Changing a nanobody against a RelE/ParE family toxin

The target is a type II toxin-antitoxin system RelE/ParE family toxin from Candidatus Pacearchaeota.

Target sequence: MRILKPSEVVFAEDQIENDFNKLNNKEDIKKGILRAIEDIKQNAFCGIPIPKRLFPKEYVQKYQINNLWKYDLPDGWRLIYSLKTPSKIQILAIILEWFDHKEYERRFHYH

Starting nanobody and first template, numbered sequentially along the chain: DVQLVESGGGLVQPGGSLRLSCAASGRTFSKYITGWFRQAPGKAREFVVAIYRSIIFDDAVSLEGRFTISRDNAKNTVYLQINSLRPEDTAVYYCASTRRSIVLLNLGPSRFDYWGQGTLVTVSS

Folding the sequences together gives this model.
Amino acid sequence: MRILKPSEVVFAEDQIENDFNKLNNKEDIKKGILRAIEDIKQNAFCGIPIPKRLFPKEYVQKYQINNLWKYDLPDGWRLIYSLKTPSKIQILAIILEWFDHKEYERRFHYH
Amino acid sequence: DVQLVESGGGLVQPGGSLRLSCAASGRTFSKYITGWFRQAPGKAREFVVAIYRSIIFDDAVSLEGRFTISRDNAKNTVYLQINSLRPEDTAVYYCASTRRSIVLLNLGPSRFDYWGQGTLVTVSS
């Protein structure tokens, strides 16, 4: 039996949403984020969970989150999101950032 | 600033229904979390339900699905439909609003910046 956990997808802050809207519609990164949003809407667990030991402290402090997920984008970029349950029947997926492979390793202690 | 005005409270029979309204003035609702709290006599103010865009924040088990929140952006108004009213629903119902912090699932009274004056709901028995 297939288990799907659909979600509502939002950006964590107005500025992050503005940054997304400013991306050129023809860029592979914007197309990749749009696909990620659609996939996450259909299944909140479609990404890869990030181990808690790797969480940047600023994410935990700023967003009061206890889970992080990555979704692979073109050209080694990654989209970072977190899941919350605002009600018993709803999952909220919160897009935090997207960045390239070098920035991801710098932020997430992959040595 | 946002100003909130509740209306629709009153005296109802057990099993009845009531629709509360919260009209907002000033800024647009789309960037705010807006919701309802209630305070029964001698009790702490407690969270009932809130809405942000299409996202509903609630405790549906404890409220047994009897409370439905909705929003009319054109009228800058949030509604609370209360069905199957019980004597324990007797309280002053407050509309409250705060600028978005969508990562906060703990929506206690201290998280809300703007409050209405409250509207009394009395369920007689």

Structures and outcomes alike are computed, not measured, with each effect worked out by comparing predicted interfaces.

Is there any binding benefit from p.Ile56Val? None: it is a predicted liability. Ile56, in the binder's CDR2, hydrogen-bonds through its backbone to the target's Gln90. With the shorter valine, the binder has no reliable modelled position. Valine has the same backbone, so that contact does not explain the loss, and Ile56 stays.

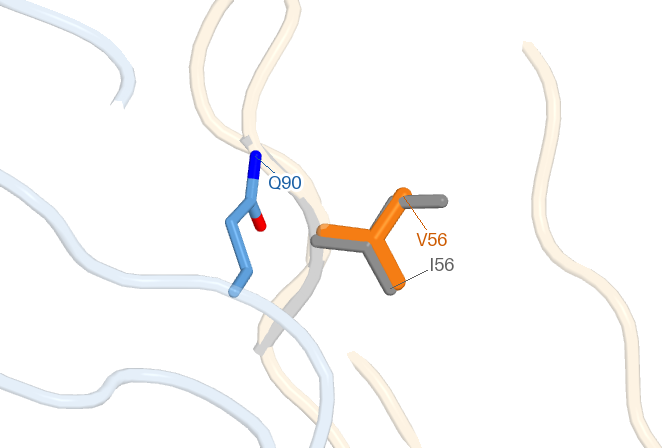
The p.Ile56Val variant laid onto the earlier pose by target Gln90, with the old side chain gray, the new one orange and target residues blue. Only one of the repeated predictions is pictured each time, with dashes for its possible hydrogen bonds; the discussion ignores those that don't recur across predictions.

Does the p.Ile102Gly variant bind less or more avidly than the template? Far less avidly, by prediction. Ile102 in CDR3 only grazes the target's Ala12, yet glycine leaves the placement of the binder uncertain. Removing the side chain may loosen the loop, and the change is dropped.

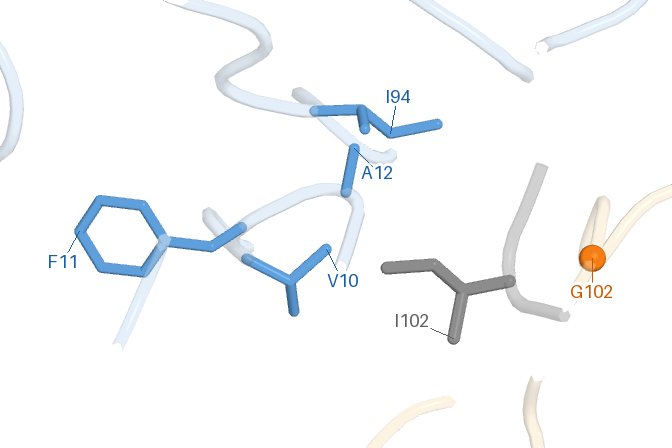
The p.Ile102Gly variant laid onto the earlier pose, near target Val10, Phe11, Ala12 and Ile94.

Suppose p.Leu105Arg is introduced: what happens to binding? It is expected to weaken sharply. Leu105 in CDR3 rests against the target's Lys84, and the arginine variant finds no convincing pose. A positive charge beside a lysine is plausibly unwelcome. The template is unchanged.

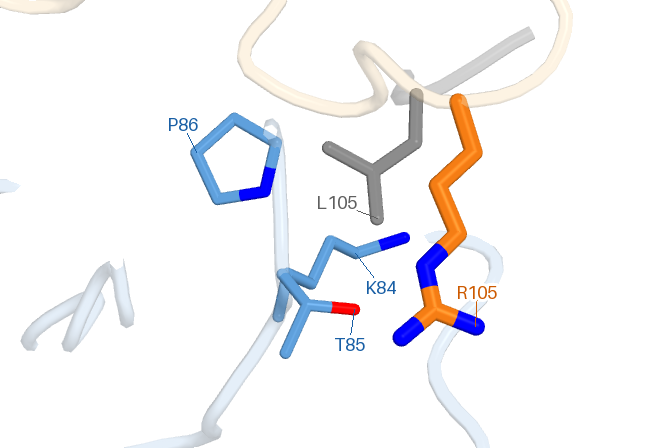
The p.Leu105Arg variant laid onto the earlier pose, near target Lys84, Thr85 and Pro86.

Would p.Arg53Gln together with p.Leu105Phe be a gain or a loss? A predicted gain, and this variant becomes the template. In CDR2, Arg53 gives up a salt bridge to the target's Glu17, and glutamine merely brushes Val10, against which the binder's Tyr52 now packs. Where Leu105 met Lys84, phenylalanine lies against the target's Tyr63, Ile65 and Ile94. An aromatic ring suits such a hydrophobic patch, though this variant cannot divide the credit between its two changes.

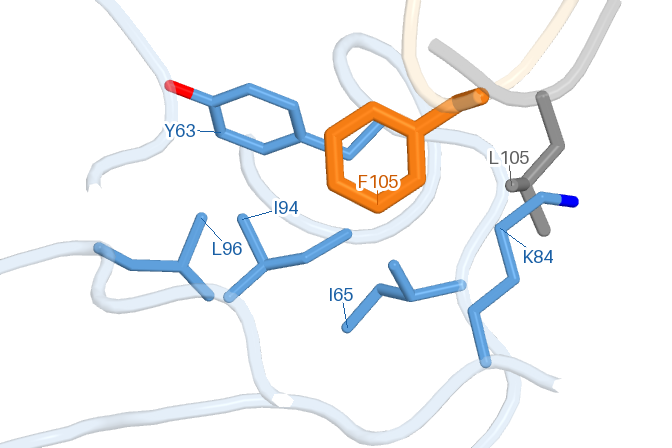
The p.Leu105Phe change, with the old binder laid onto the new pose, among target Tyr63, Ile65, Lys84, Ile94 and Leu96.

How does p.Ile102Gly stack up against this new template? Far behind it in predicted binding. The binder's Ile102 now leans on Lys62 and Tyr63 in a target helix, and with glycine there is again no dependable pose. The loss in both settings suggests that the side chain supports the loop as well as supplying contact. Ile102 is kept.

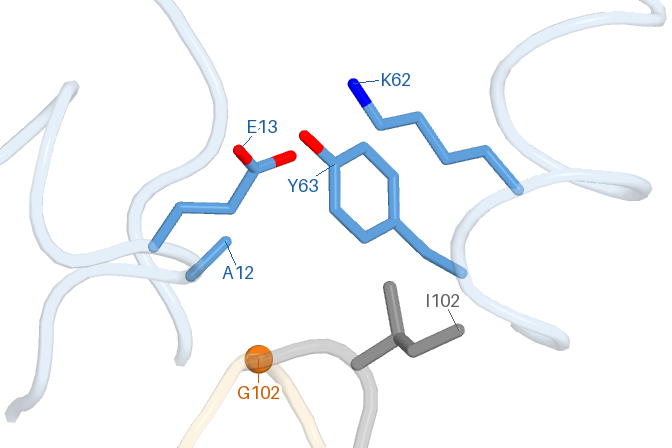
The p.Ile102Gly change near target Ala12, Glu13, Lys62 and Tyr63.

Does p.Arg100Met bring any binding benefit? No, it is a predicted liability. Arg100 in CDR3 forms salt bridges with Asp14 and Glu17, both in a target helix. Methionine is long but uncharged and holds no lasting contact. The binder's Phe105 picks up packing on the target's Lys84, apparently too little to replace the charge pairing, so arginine stays.

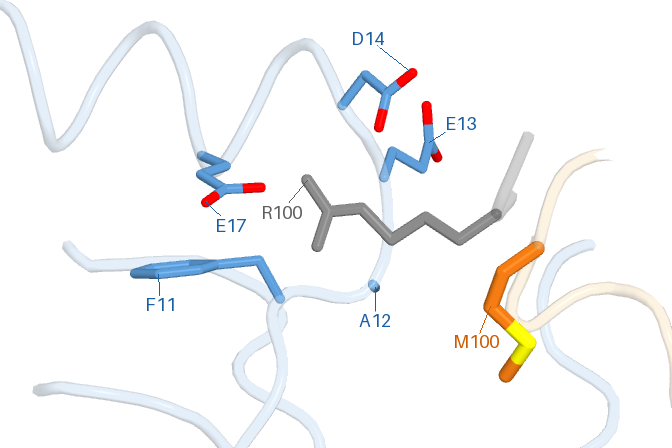
The p.Arg100Met change near target Phe11, Ala12, Glu13, Asp14 and Glu17.

Is the p.Ile33Val variant a less or more avid binder than the template? More avid, as modelled, and it becomes the template. Neither isoleucine nor valine at this CDR1 position keeps steady contact with the target, so the contacts offer no explanation. The smaller side chain might help the binding loops settle.

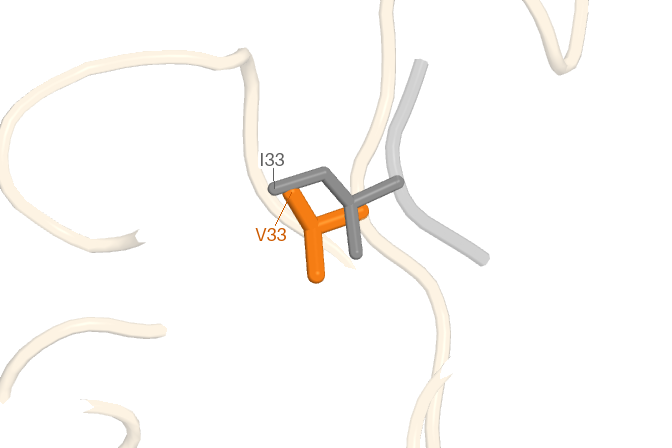
The p.Ile33Val change, with no target residue close enough to be drawn.

If p.Ser101Gly is introduced, what becomes of binding? It is predicted to improve, and the change is carried forward. Serine and glycine at this CDR3 position both just skim the target's Ala12 and Glu13. What differs is nearby: the binder's Leu104 takes over from Arg100 in packing against Ala12. Glycine's backbone freedom may let the loop sit more comfortably.

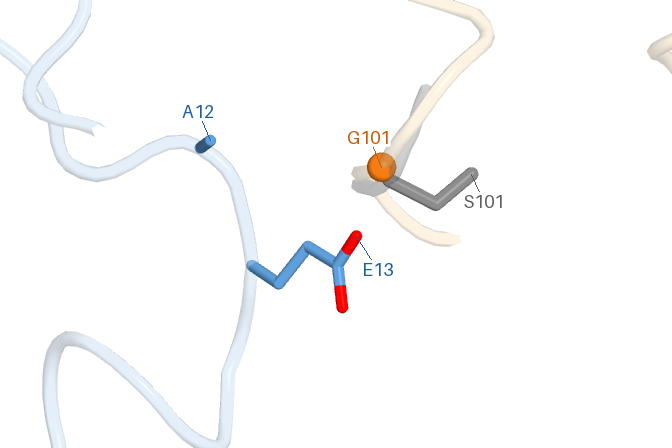
The p.Ser101Gly change beside target Ala12 and Glu13.

Would p.Phe105Ile be a gain or a loss? A large predicted loss. The binder's Phe105 covers the target's Tyr63, Ile65, Ile94 and Leu96, and its backbone hydrogen-bonds to Lys84. Isoleucine rests only on Gln64. The binder's Arg100 and Val103 gain hydrogen bonds to the target backbone, but Tyr52 loses target Val10, and Phe57 loses target Lys84 and Leu92. A side chain that branches so near the backbone seems to fit the patch poorly and shift the interface. Phe105 stays.

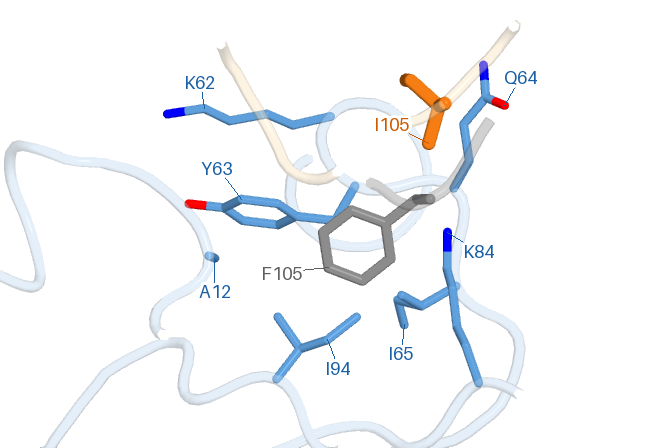
The p.Phe105Ile change among target Tyr63, Gln64, Ile65, Lys84 and Ile94.

How does the p.Ser54Thr variant compare with the template? Roughly level in predicted binding. Ser54 in CDR2 makes a backbone hydrogen bond to the target's Gln90. Threonine, also small and hydroxyl-bearing, keeps it and adds a hydrogen bond to Glu8. The extra bond brings no clear advantage, perhaps because water competes for it, and serine is retained.

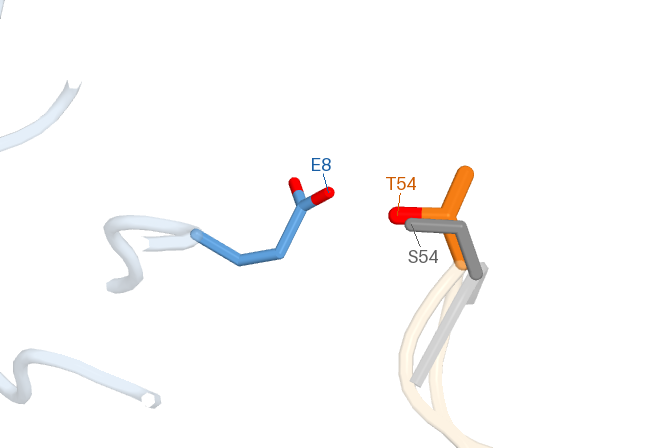
The p.Ser54Thr change beside target Glu8.

Is any binding benefit expected from p.Phe105Leu? None, as it is a predicted liability. Leucine keeps the packing on the target's Tyr63, Ile65 and Ile94 and the backbone bond to Lys84, but no longer reaches Leu96. The binder's Ser54 loses its bond to target Gln90, while Ile55 and Arg99 gain packing on target Gln90 and Asp14, respectively. This reversal isolates position 105 and supports keeping phenylalanine, whose ring probably fills the patch more fully.

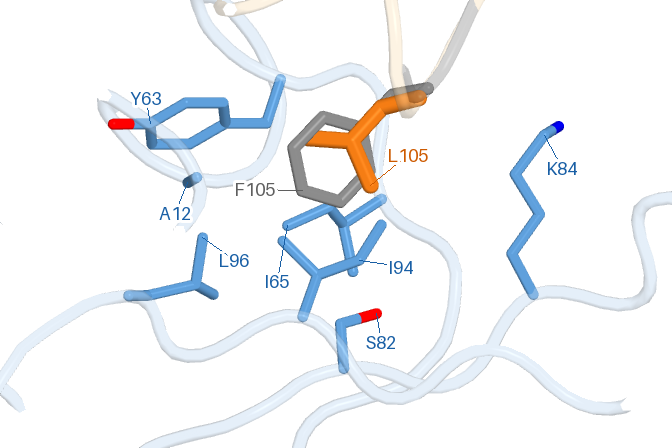
The p.Phe105Leu change among target Tyr63, Ile65, Lys84, Ile94 and Leu96.

Does a variant with p.Asp58Asn and p.Arg99Tyr bind less or more avidly? Far less avidly, the prediction says. In CDR2, asparagine keeps Asp58's backbone bond to the target's Pro86 but loses its packing on Ser87. In CDR3, tyrosine only lies against the target's Asp14, where Arg99 made a salt bridge. The binder's Lys31 pairs with Asp14 instead, and at target Gln90 the Ser54 bond gives way to packing by Ile55. Losing the arginine is a plausible cause, but neither change is tried alone, and both are dropped.

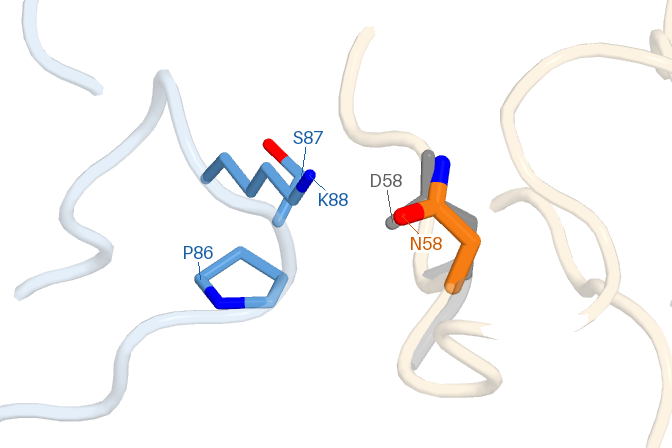
The p.Asp58Asn change near target Pro86, Ser87 and Lys88.

Suppose the binder takes on p.Asp59Tyr: what happens to its binding? Little change is predicted. Asp59 in CDR2 has no persistent target contact, and tyrosine only grazes the target's Pro86, while the binder's Phe57 loses its packing on target Lys84. The position seems too peripheral for a large ring to matter, and the template stands.

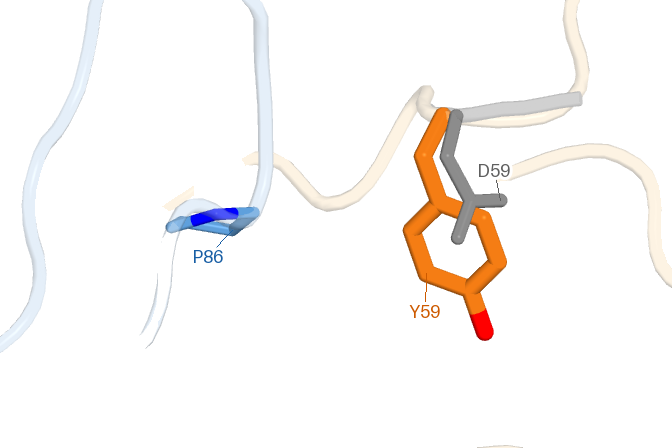
The p.Asp59Tyr change near target Pro86.

Would p.Ile56Leu be a gain or a loss? Neither one, by prediction. Leucine preserves the binder's backbone hydrogen bond to the target's Gln90. It matches isoleucine in size, whereas the smaller valine fared worse in the starting design, so bulk may matter here more than branching. Isoleucine remains.

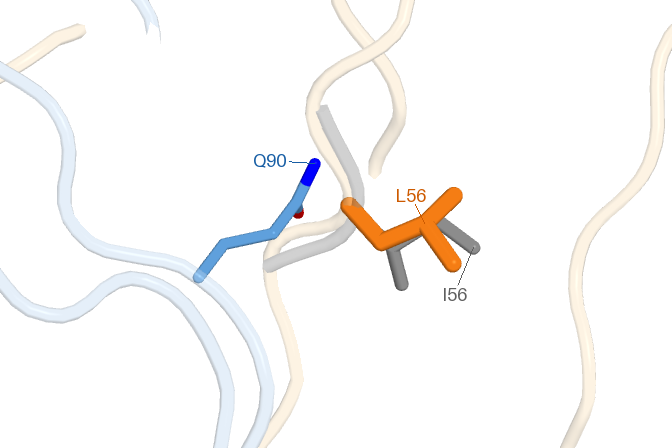
The p.Ile56Leu change beside target Gln90.

Where does the p.Tyr52Leu variant stand against the template? Behind it in modelled binding. Tyr52 in CDR2 packs against Val10 on a target strand, and leucine makes no steady contact. The binder's Arg100 regains packing on target Ala12 without making up the difference. The ring's reach is probably what leucine lacks, so Tyr52 is kept.

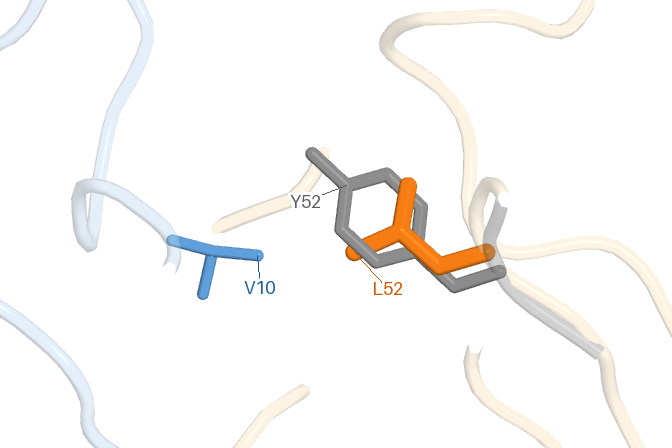
The p.Tyr52Leu change near target Val10.

Is there any binding benefit from p.Arg100Glu with p.Phe105Tyr? No, the pair is a severe predicted liability. In the template, Arg100 packs against the target's Glu13 and Glu17 and forms salt bridges with Asp14 and Glu17, while Phe105 occupies the hydrophobic patch. The variant cannot be placed with confidence. Glutamate would face like charges, and tyrosine would bring a hydroxyl into the patch. Either could hurt, their shares are unknown, and neither is kept.

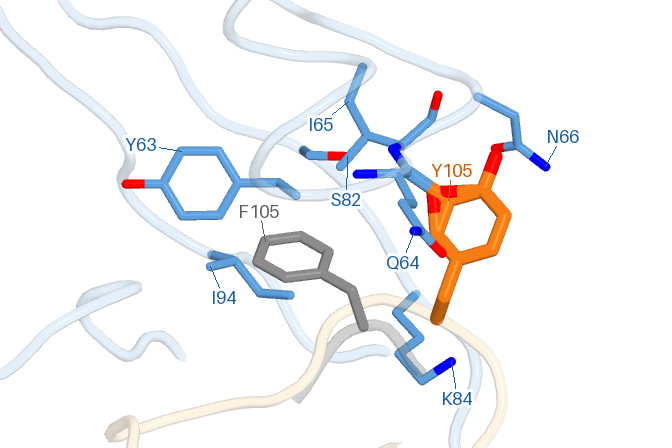
The p.Phe105Tyr change near target Tyr63, Ile65, Ser82, Lys84 and Ile94.

Does the p.Leu104Asn variant bind less or more avidly than the template? Its predicted binding is much weaker. Leu104 in CDR3 sits against the target's Ala12, whereas asparagine lies against Tyr63. The binder's Tyr52, Phe57 and Arg100 lose their packing on target Val10, Lys84 and Glu17, respectively, though Arg100 gains a hydrogen bond to the backbone of target Phe11. A polar amide seems a poor substitute for leucine's hydrophobic contact, with effects reaching into CDR2. Leu104 stays.

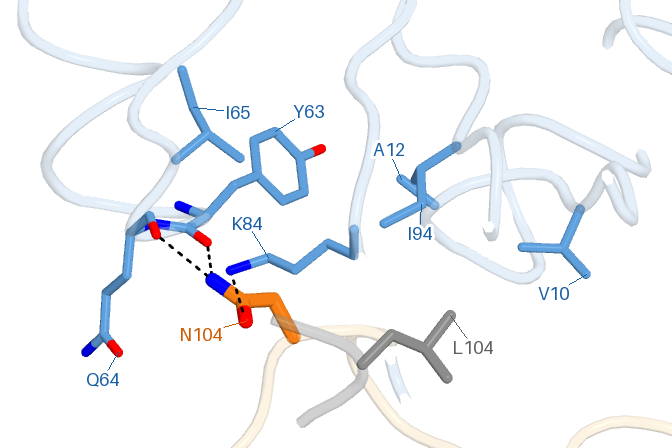
The p.Leu104Asn change near target Val10, Ala12, Tyr63 and Ile94.

What happens to binding if p.Asp59Pro is introduced? Hardly anything, according to the prediction. Where the binder's Asp59 had no steady contact, proline lightly touches the target's Pro86. The binder's Phe57 and Asp58 lose packing on target Lys84 and Ser87 at no evident cost. As with tyrosine, the position appears tolerant, and the template is unchanged.

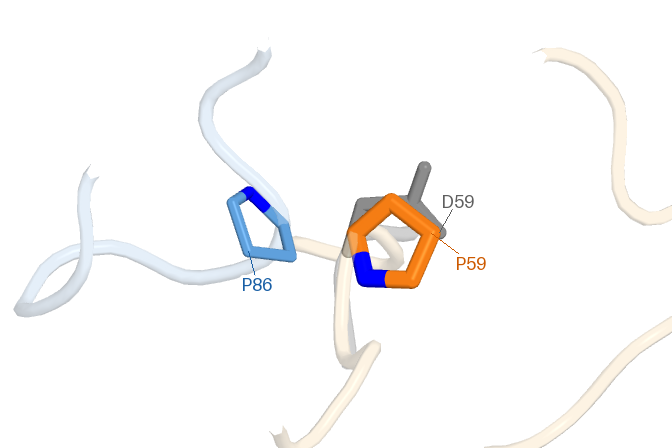
The p.Asp59Pro change near target Pro86.

Which design is best overall? The template carrying p.Ile33Val, p.Arg53Gln, p.Ser101Gly and p.Leu105Phe. Its predicted binding is far better than that of the starting nanobody, and its interface is modelled with confidence.

Final sequence: DVQLVESGGGLVQPGGSLRLSCAASGRTFSKYVTGWFRQAPGKAREFVVAIYQSIIFDDAVSLEGRFTISRDNAKNTVYLQINSLRPEDTAVYYCASTRRGIVLFNLGPSRFDYWGQGTLVTVSS

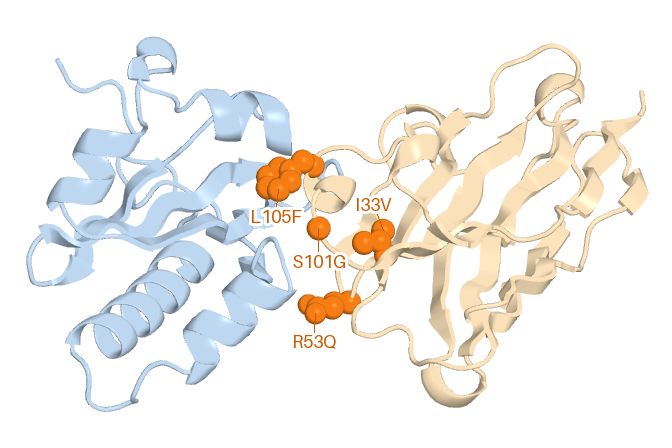
The whole final complex, with the target pale blue, the binder pale orange and the side chains that differ from the start as orange spheres.

What does this target want from a binder? In CDR3, the predictions favor phenylalanine at 105, covering the target's Tyr63, Ile65, Ile94 and Leu96. They also favor hydrophobic side chains at 102, against target Lys62 and Tyr63, and at 104, against target Ala12. The target's acidic Asp14 and Glu17 call for arginine at 100, and probably at 99, which pairs with Asp14. Glycine at 101 and valine at 33 help with little or no direct contact.

In CDR2, the predictions favor tyrosine at 52 against target Val10, and isoleucine or leucine at 56. The backbone at 54, 56 and 58 hydrogen-bonds to target Gln90 and Pro86. The binder's Ile55 and Phe57 pack on target Pro86 and Leu92, though no variant tests them. Position 54 accepts serine or threonine, and 59 tolerates very different side chains. The predictions argue against shrinking 52, 56 or 102, removing the positive charge at 100, making 104 polar, or putting a smaller or positively charged side chain at 105.